User: What surface does this 73-residue minibinder cover on its target, a DUF4357 domain-containing protein from Pseudomonadota?

Target: MKKQSILHCDIKGLKARGYLVPNGFLVLKGSEAVHAERPSVKKWPWPRNMRQKLLEDGALIDKDVRLEFTEDVEFSSPSAAAAVIHGGHTNGLTAWKDWKGKTLKDMGSV

Starting binder: DEANRIFEEIEELRSRSGEDAIRYARRLLDRLRRLLDRAKRRGADDEEAEDYINYLNFLIDDLSQVIRRLERQ

Reply: It covers the target's aromatic W44, W46 and H89, the positively charged R38 and K43, and neighbours such as S40 and A80, mostly using its third helix. Every structure and outcome here is a computed prediction, with no binding measurements behind it.

User: Call the best design so far the parent sequence, and compare each mutant with it. Binder F7 rests against target W46, while binder E48 touches W44 and forms a salt bridge with K43. Do F7L and E48W together tend to improve or spoil binding?

Reply: They seem to do neither in the prediction. L7 still meets W46, and W48 spreads over target P39, S40, K43 and W44. The broader contact may offset the lost salt bridge. Neither replacement is kept.

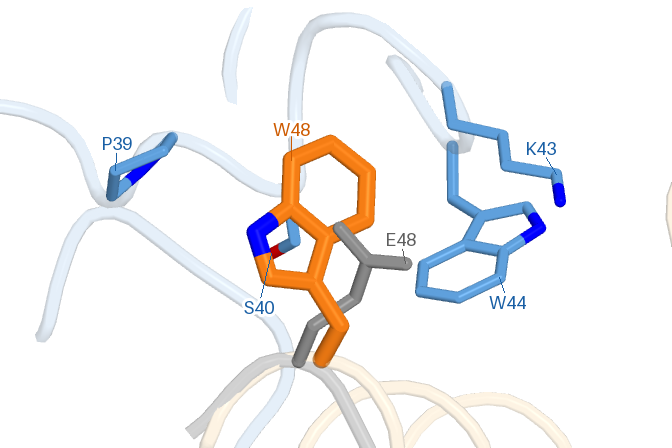
E48W beside target P39, S40, K43 and W44, with the old side chain gray, the new one orange and target residues blue. Throughout, dashed lines are the polar contacts of just the one model drawn; the discussion ignores those that don't recur across predictions.

User: Binder D51 pairs with target R38, hydrogen-bonds to S40 and touches W44. Does the D51L mutant outperform the parent sequence?

Reply: No, it is predicted to underperform. Leucine still touches S40 and W44 but cannot form the salt bridge or hydrogen bond, which probably explains the decline. Binder E47 also loses R38, and new contacts with target S77 do not compensate.

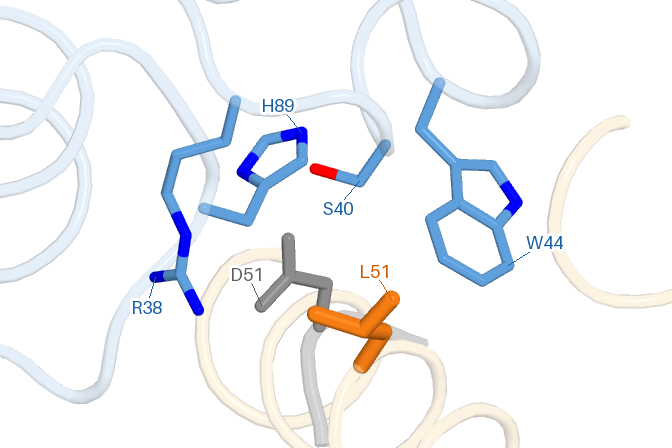
D51L with target R38, S40, W44 and H89.

User: Next to D51, binder Y52 leans on target W44. Does combining D51E with Y52I sacrifice binding strength?

Reply: Yes, predicted strength is sacrificed. E51 keeps the bonds to R38 and S40, and I52 still reaches W44, but binder E47 loses R38 and E48 sits less snugly against K43. The longer acid or the missing ring may disturb the fit; this pair cannot tell us which.

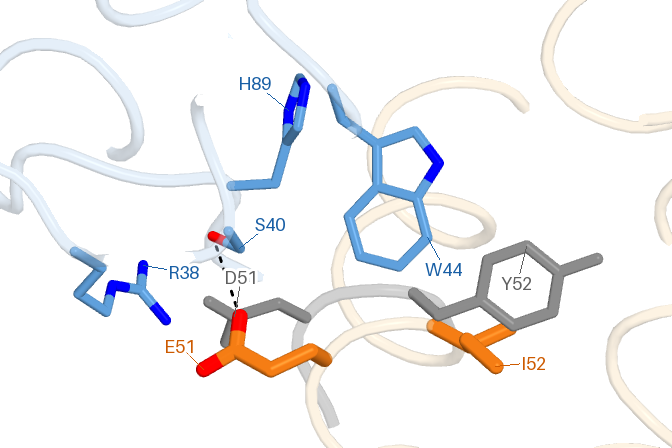
D51E and Y52I with target R38, S40, W44 and H89.

User: Binder E48 lies along target K43 and W44. Is E48D an upgrade over the parent sequence?

Reply: No, it is a predicted sideways move and is not kept. The shorter D48 retains the K43 salt bridge but gives up the close packing, and binder E47 loses R38. Those lost contacts appear dispensable here.

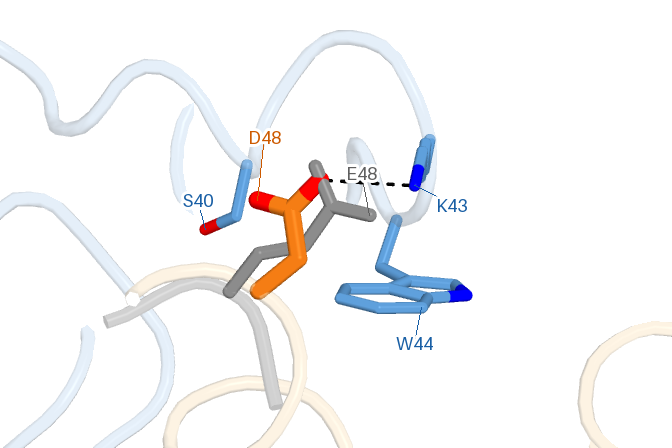
E48D with target S40, K43 and W44.

User: Binder N54 hydrogen-bonds to the backbone of target H89 and sits against H89, T90 and N91. Does binding survive N54G intact?

Reply: Yes, predicted binding is intact. Glycine hardly reaches those residues, suggesting that the asparagine's contacts add little overall. The parent sequence keeps N54.

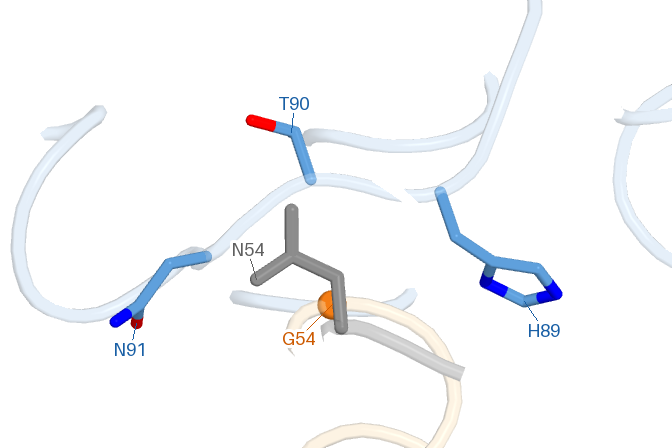
N54G with target H89, T90 and N91.

User: With binder Y52 on target W44 and binder N54 on the H89 loop, do Y52I and N54H together tend to improve or spoil binding?

Reply: They tend to spoil it badly in the prediction. The binder cannot be placed reliably, so there are no new contacts to explain the result. Y52I appears in another weakened mutant, but neither isolates it.

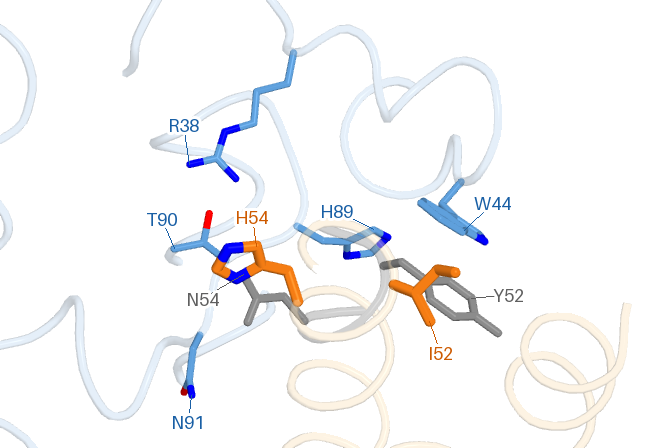
N54H and Y52I with target R38, W44, H89, T90 and N91.

User: Binder N4 hydrogen-bonds to the backbone of target K43, whose charge pairs with binder E48. Does the mutant with N4V and E48F outperform the parent sequence?

Reply: No, it underperforms in the model. V4 only grazes K43 and W44, while F48 lies against target P39, S40 and K43. Losing the polar links to K43 is a plausible cause. Since a mutant containing E48W holds up, N4V is suspect, though not proven responsible.

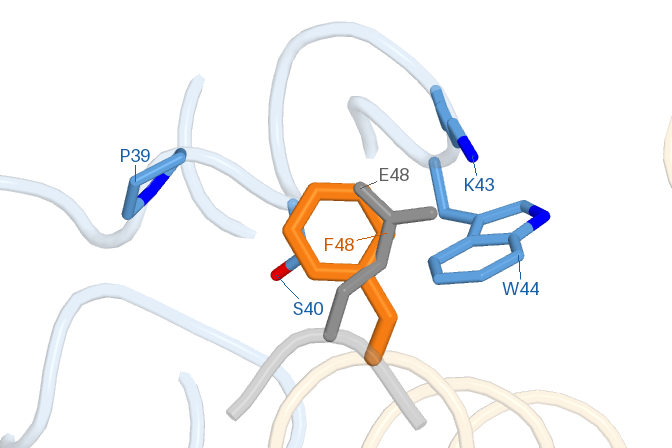
E48F with target P39, S40, K43 and W44.

User: Binder F7 touches target W46, and binder D51 engages R38, S40 and W44. Does F7R with D51E sacrifice binding strength?

Reply: Yes, computed strength drops. R7 finds no lasting partner on the target. E51 keeps its bonds to R38 and S40 but leaves W44, and binder E47 loses R38. Reduced cover of the tryptophans may matter, and either replacement could contribute.

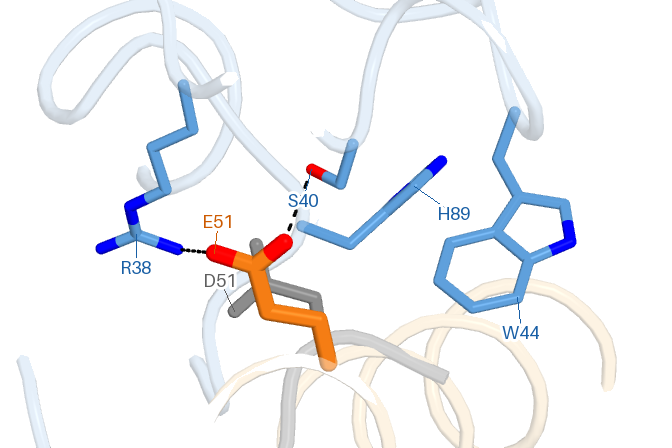
D51E with target R38, S40, W44 and H89.

User: Binder D45, in a loop, and D62, on the third helix, have no consistent contact with the target. Is D45G with D62N an upgrade?

Reply: Yes, it is a predicted upgrade, and both replacements enter the parent sequence. The contacts do not explain it: G45 still has no regular partner, and N62 only brushes target S76. Glycine might ease the loop's turn, or less negative charge might help.

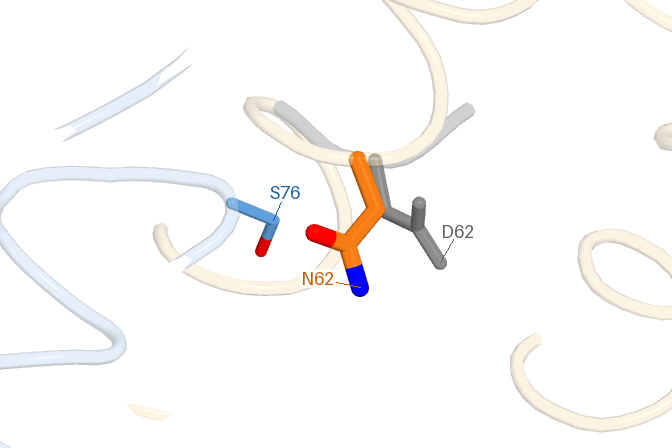
D62N with target S76.

User: Binder N4 still bonds to the backbone of target K43. Does binding survive N4S intact?

Reply: No, it is predicted to weaken. S4 makes only glancing contact with K43 and W44. Serine can form hydrogen bonds but is probably too short for this one, which valine also fails to supply.

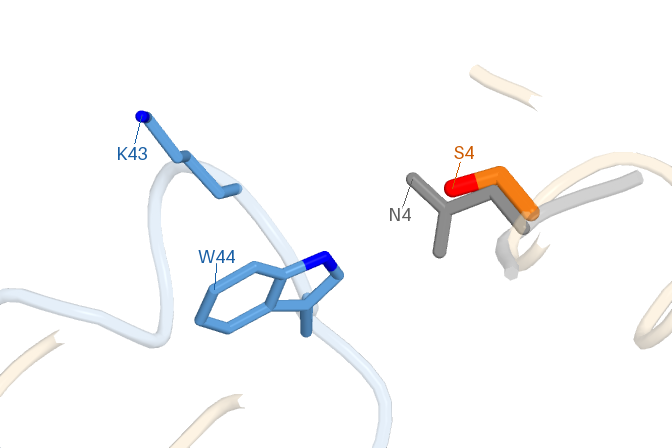
N4S with target K43 and W44.

User: Binder Y52 rests on target W44. Does Y52T alone tend to improve or spoil binding?

Reply: It tends to spoil predicted binding. T52 scarcely reaches K43 or W44, and hydrogen bonds from binder D1 to W44 and N4 to K43 disappear. Binder D61 gains contacts with target S77 and S79, without making up the loss. W44 seems to favor a large ring beside it, which also fits the Y52I mutants.

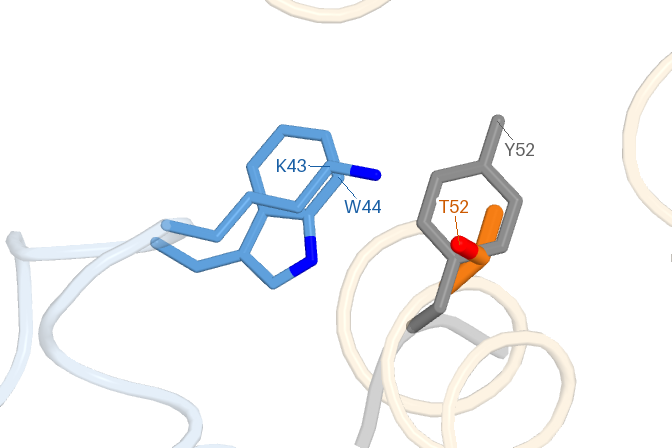
Y52T with target K43 and W44.

User: Farther along the third helix, binder Q65 hydrogen-bonds to the backbone of target S76. Does the Q65F mutant outperform the parent sequence?

Reply: Yes, it is predicted to outperform, and F65 is carried forward. The ring nestles among target P22, N23, G24, S77, P78 and V110, while binder D61 engages S77 and S79. Burying this largely loop-built surface probably outweighs the hydrogen bonds lost from binder Q65, D1 and N4.

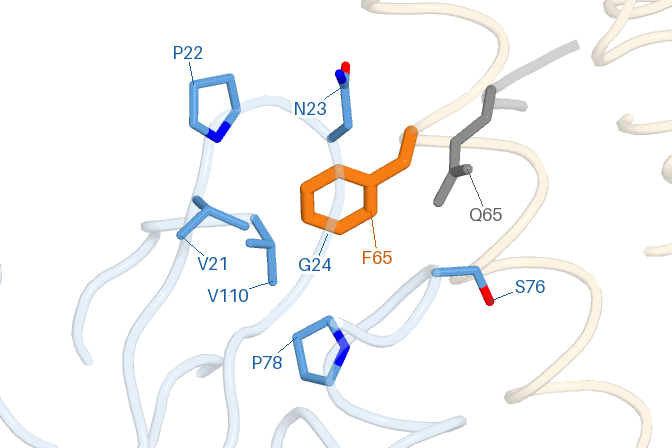
Q65F with target V21, P22, N23, G24, S76, P78 and V110.

User: Binder N62 now hydrogen-bonds to target S76 and S77. Does reverting it with N62D sacrifice binding strength?

Reply: No, modelled strength is preserved. Aspartate bonds to the same serines, so either side chain seems to serve. This hints that D45G accounts for the earlier gain, although F65 has changed the setting. The parent sequence retains N62.

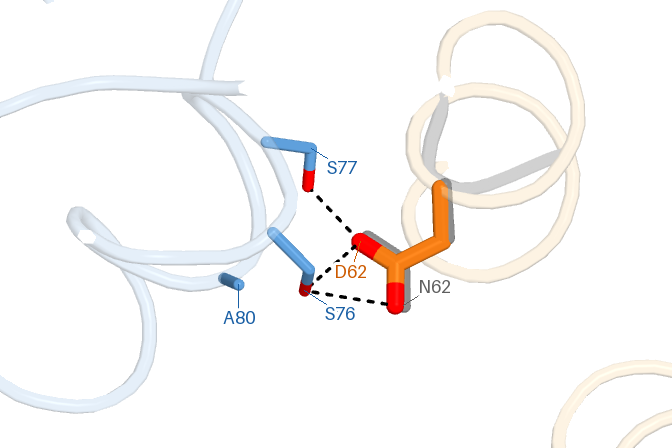
N62D with target S76, S77 and A80.

User: Binder R14, on the first helix, just grazes target S76. Is R14L an upgrade?

Reply: No, the prediction is a sideways move, and R14 stays. L14 has no persistent target contact, so the position seems peripheral. Binder R68 gains a hydrogen bond to the backbone of target V110 without evident benefit.

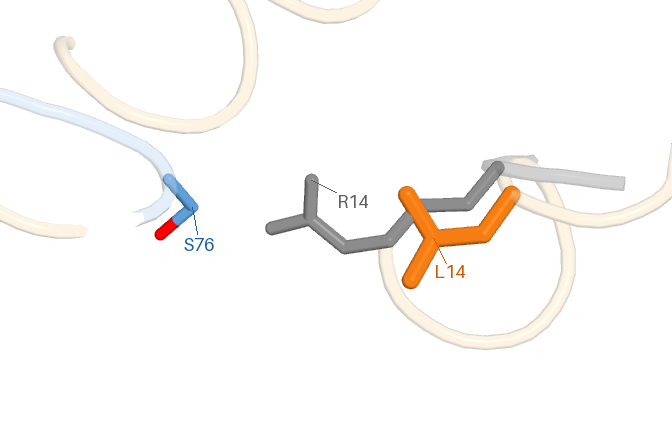
R14L with target S76.

User: Binder Y55 lies against target W44 and H89. Does binding survive Y55H intact?

Reply: No, it is expected to weaken, even though H55 touches the same residues and adds a hydrogen bond to H89. The contacts alone do not explain this. Perhaps the smaller, more polar ring fills the space less well, and its new bond does not repay the cost of shedding water.

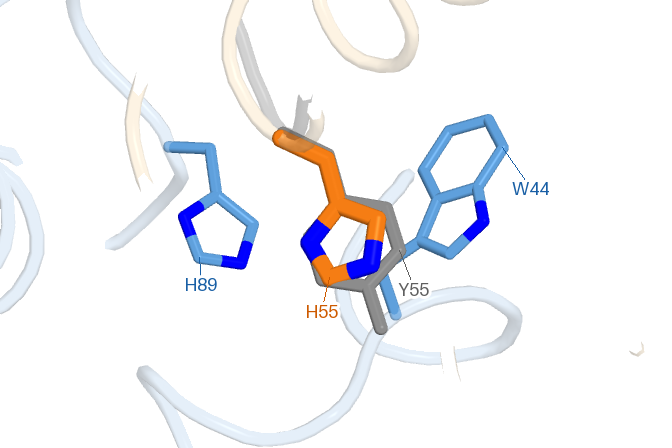
Y55H with target W44 and H89.

User: Binder N54 bonds to the backbone of target H89 and touches T90. Binder D61 touches S77 and bonds to the backbone and side chain of S79. Do N54I and D61E together tend to improve or spoil binding?

Reply: They tend to spoil it severely in the model. I54 remains against H89 and T90 without the hydrogen bond, while E61 keeps its contacts and adds target L93. Farther away, binder E47 and D51 lose their salt bridges to R38. Since N54G is tolerated, added bulk at either position shifting the helix seems likelier than the missing H89 bond alone.

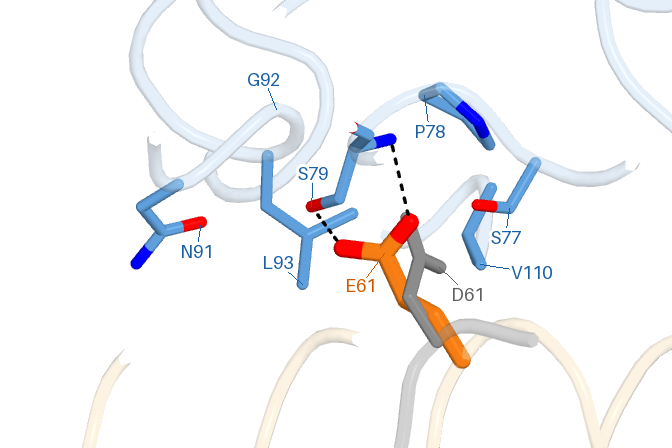
D61E with target S77, P78, S79, N91, G92, L93 and V110.

User: Binder E50 has no regular target partner, and binder N57 touches target N91. Does the mutant with E50R and N57Q outperform the parent sequence?

Reply: Yes, it is predicted to outperform, and both replacements are kept. The contacts offer no clear reason: R50 sits near the similarly charged target R38, and Q57 only skims S79, N91 and L93. Binder D61 gains L93 but loses S77 and its bond to the S79 backbone, while binder E47 loses its salt bridge. Neither replacement can be credited alone.

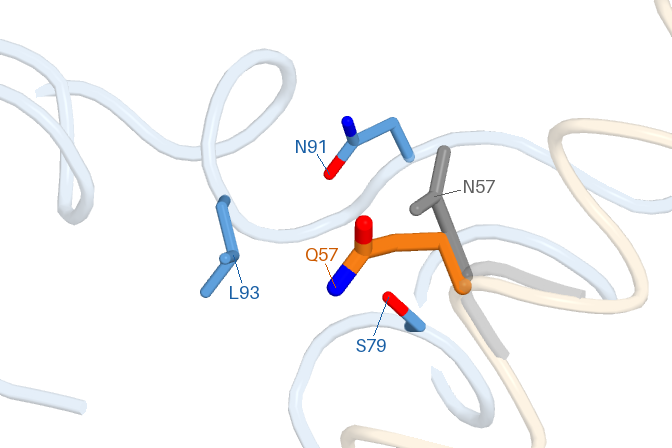
N57Q with target S79, N91 and L93.

User: Which design comes out best overall?

Reply: The one carrying D45G, E50R, N57Q, D62N and Q65F. It is predicted to bind far better than the starting binder, with a confidently modelled interface.

Final binder: DEANRIFEEIEELRSRSGEDAIRYARRLLDRLRRLLDRAKRRGAGDEEARDYINYLQFLIDNLSFVIRRLERQ

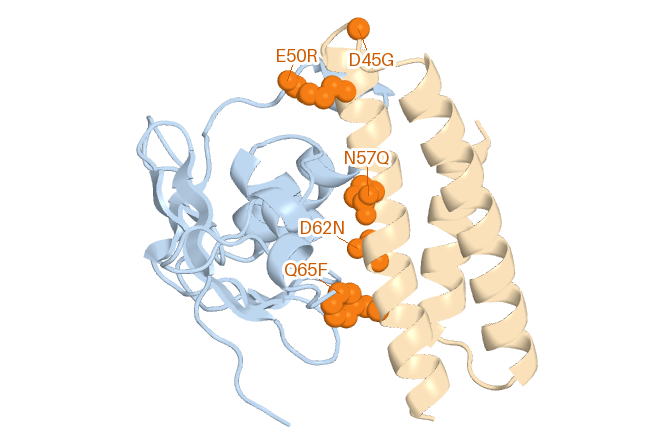
The whole final complex, with the target pale blue, the binder pale orange and side chains that differ from the start as orange spheres.

User: What does this target want from a binder?

Reply: The predictions favor a helix lined with large aromatic side chains. Binder Y52 and Y55 cover target W44, with Y55 also meeting H89, and F65 covers the patch around target P22, P78 and V110. Binder F7 and F58 both rest on W46, although F7 is never changed alone and F58 is untested.

Around those rings, the predictions favor short polar side chains: aspartate at binder position 51 for target R38 and S40, and asparagine or aspartate at 62 for S76 and S77. Binder D61 supplies a hydrogen bond to S79. Position 48 tolerates some variety, and 54 accepts glycine. G45, R50 and Q57 come from favorable pairs, but their individual value is unresolved.

The predictions argue against leucine at binder position 51, smaller side chains at 52 or 55, and shortening N4 while it bonds to target K43. Longer acids at 51 or 61 and bulkier residues at 54 also call for caution, though that evidence comes only from paired replacements.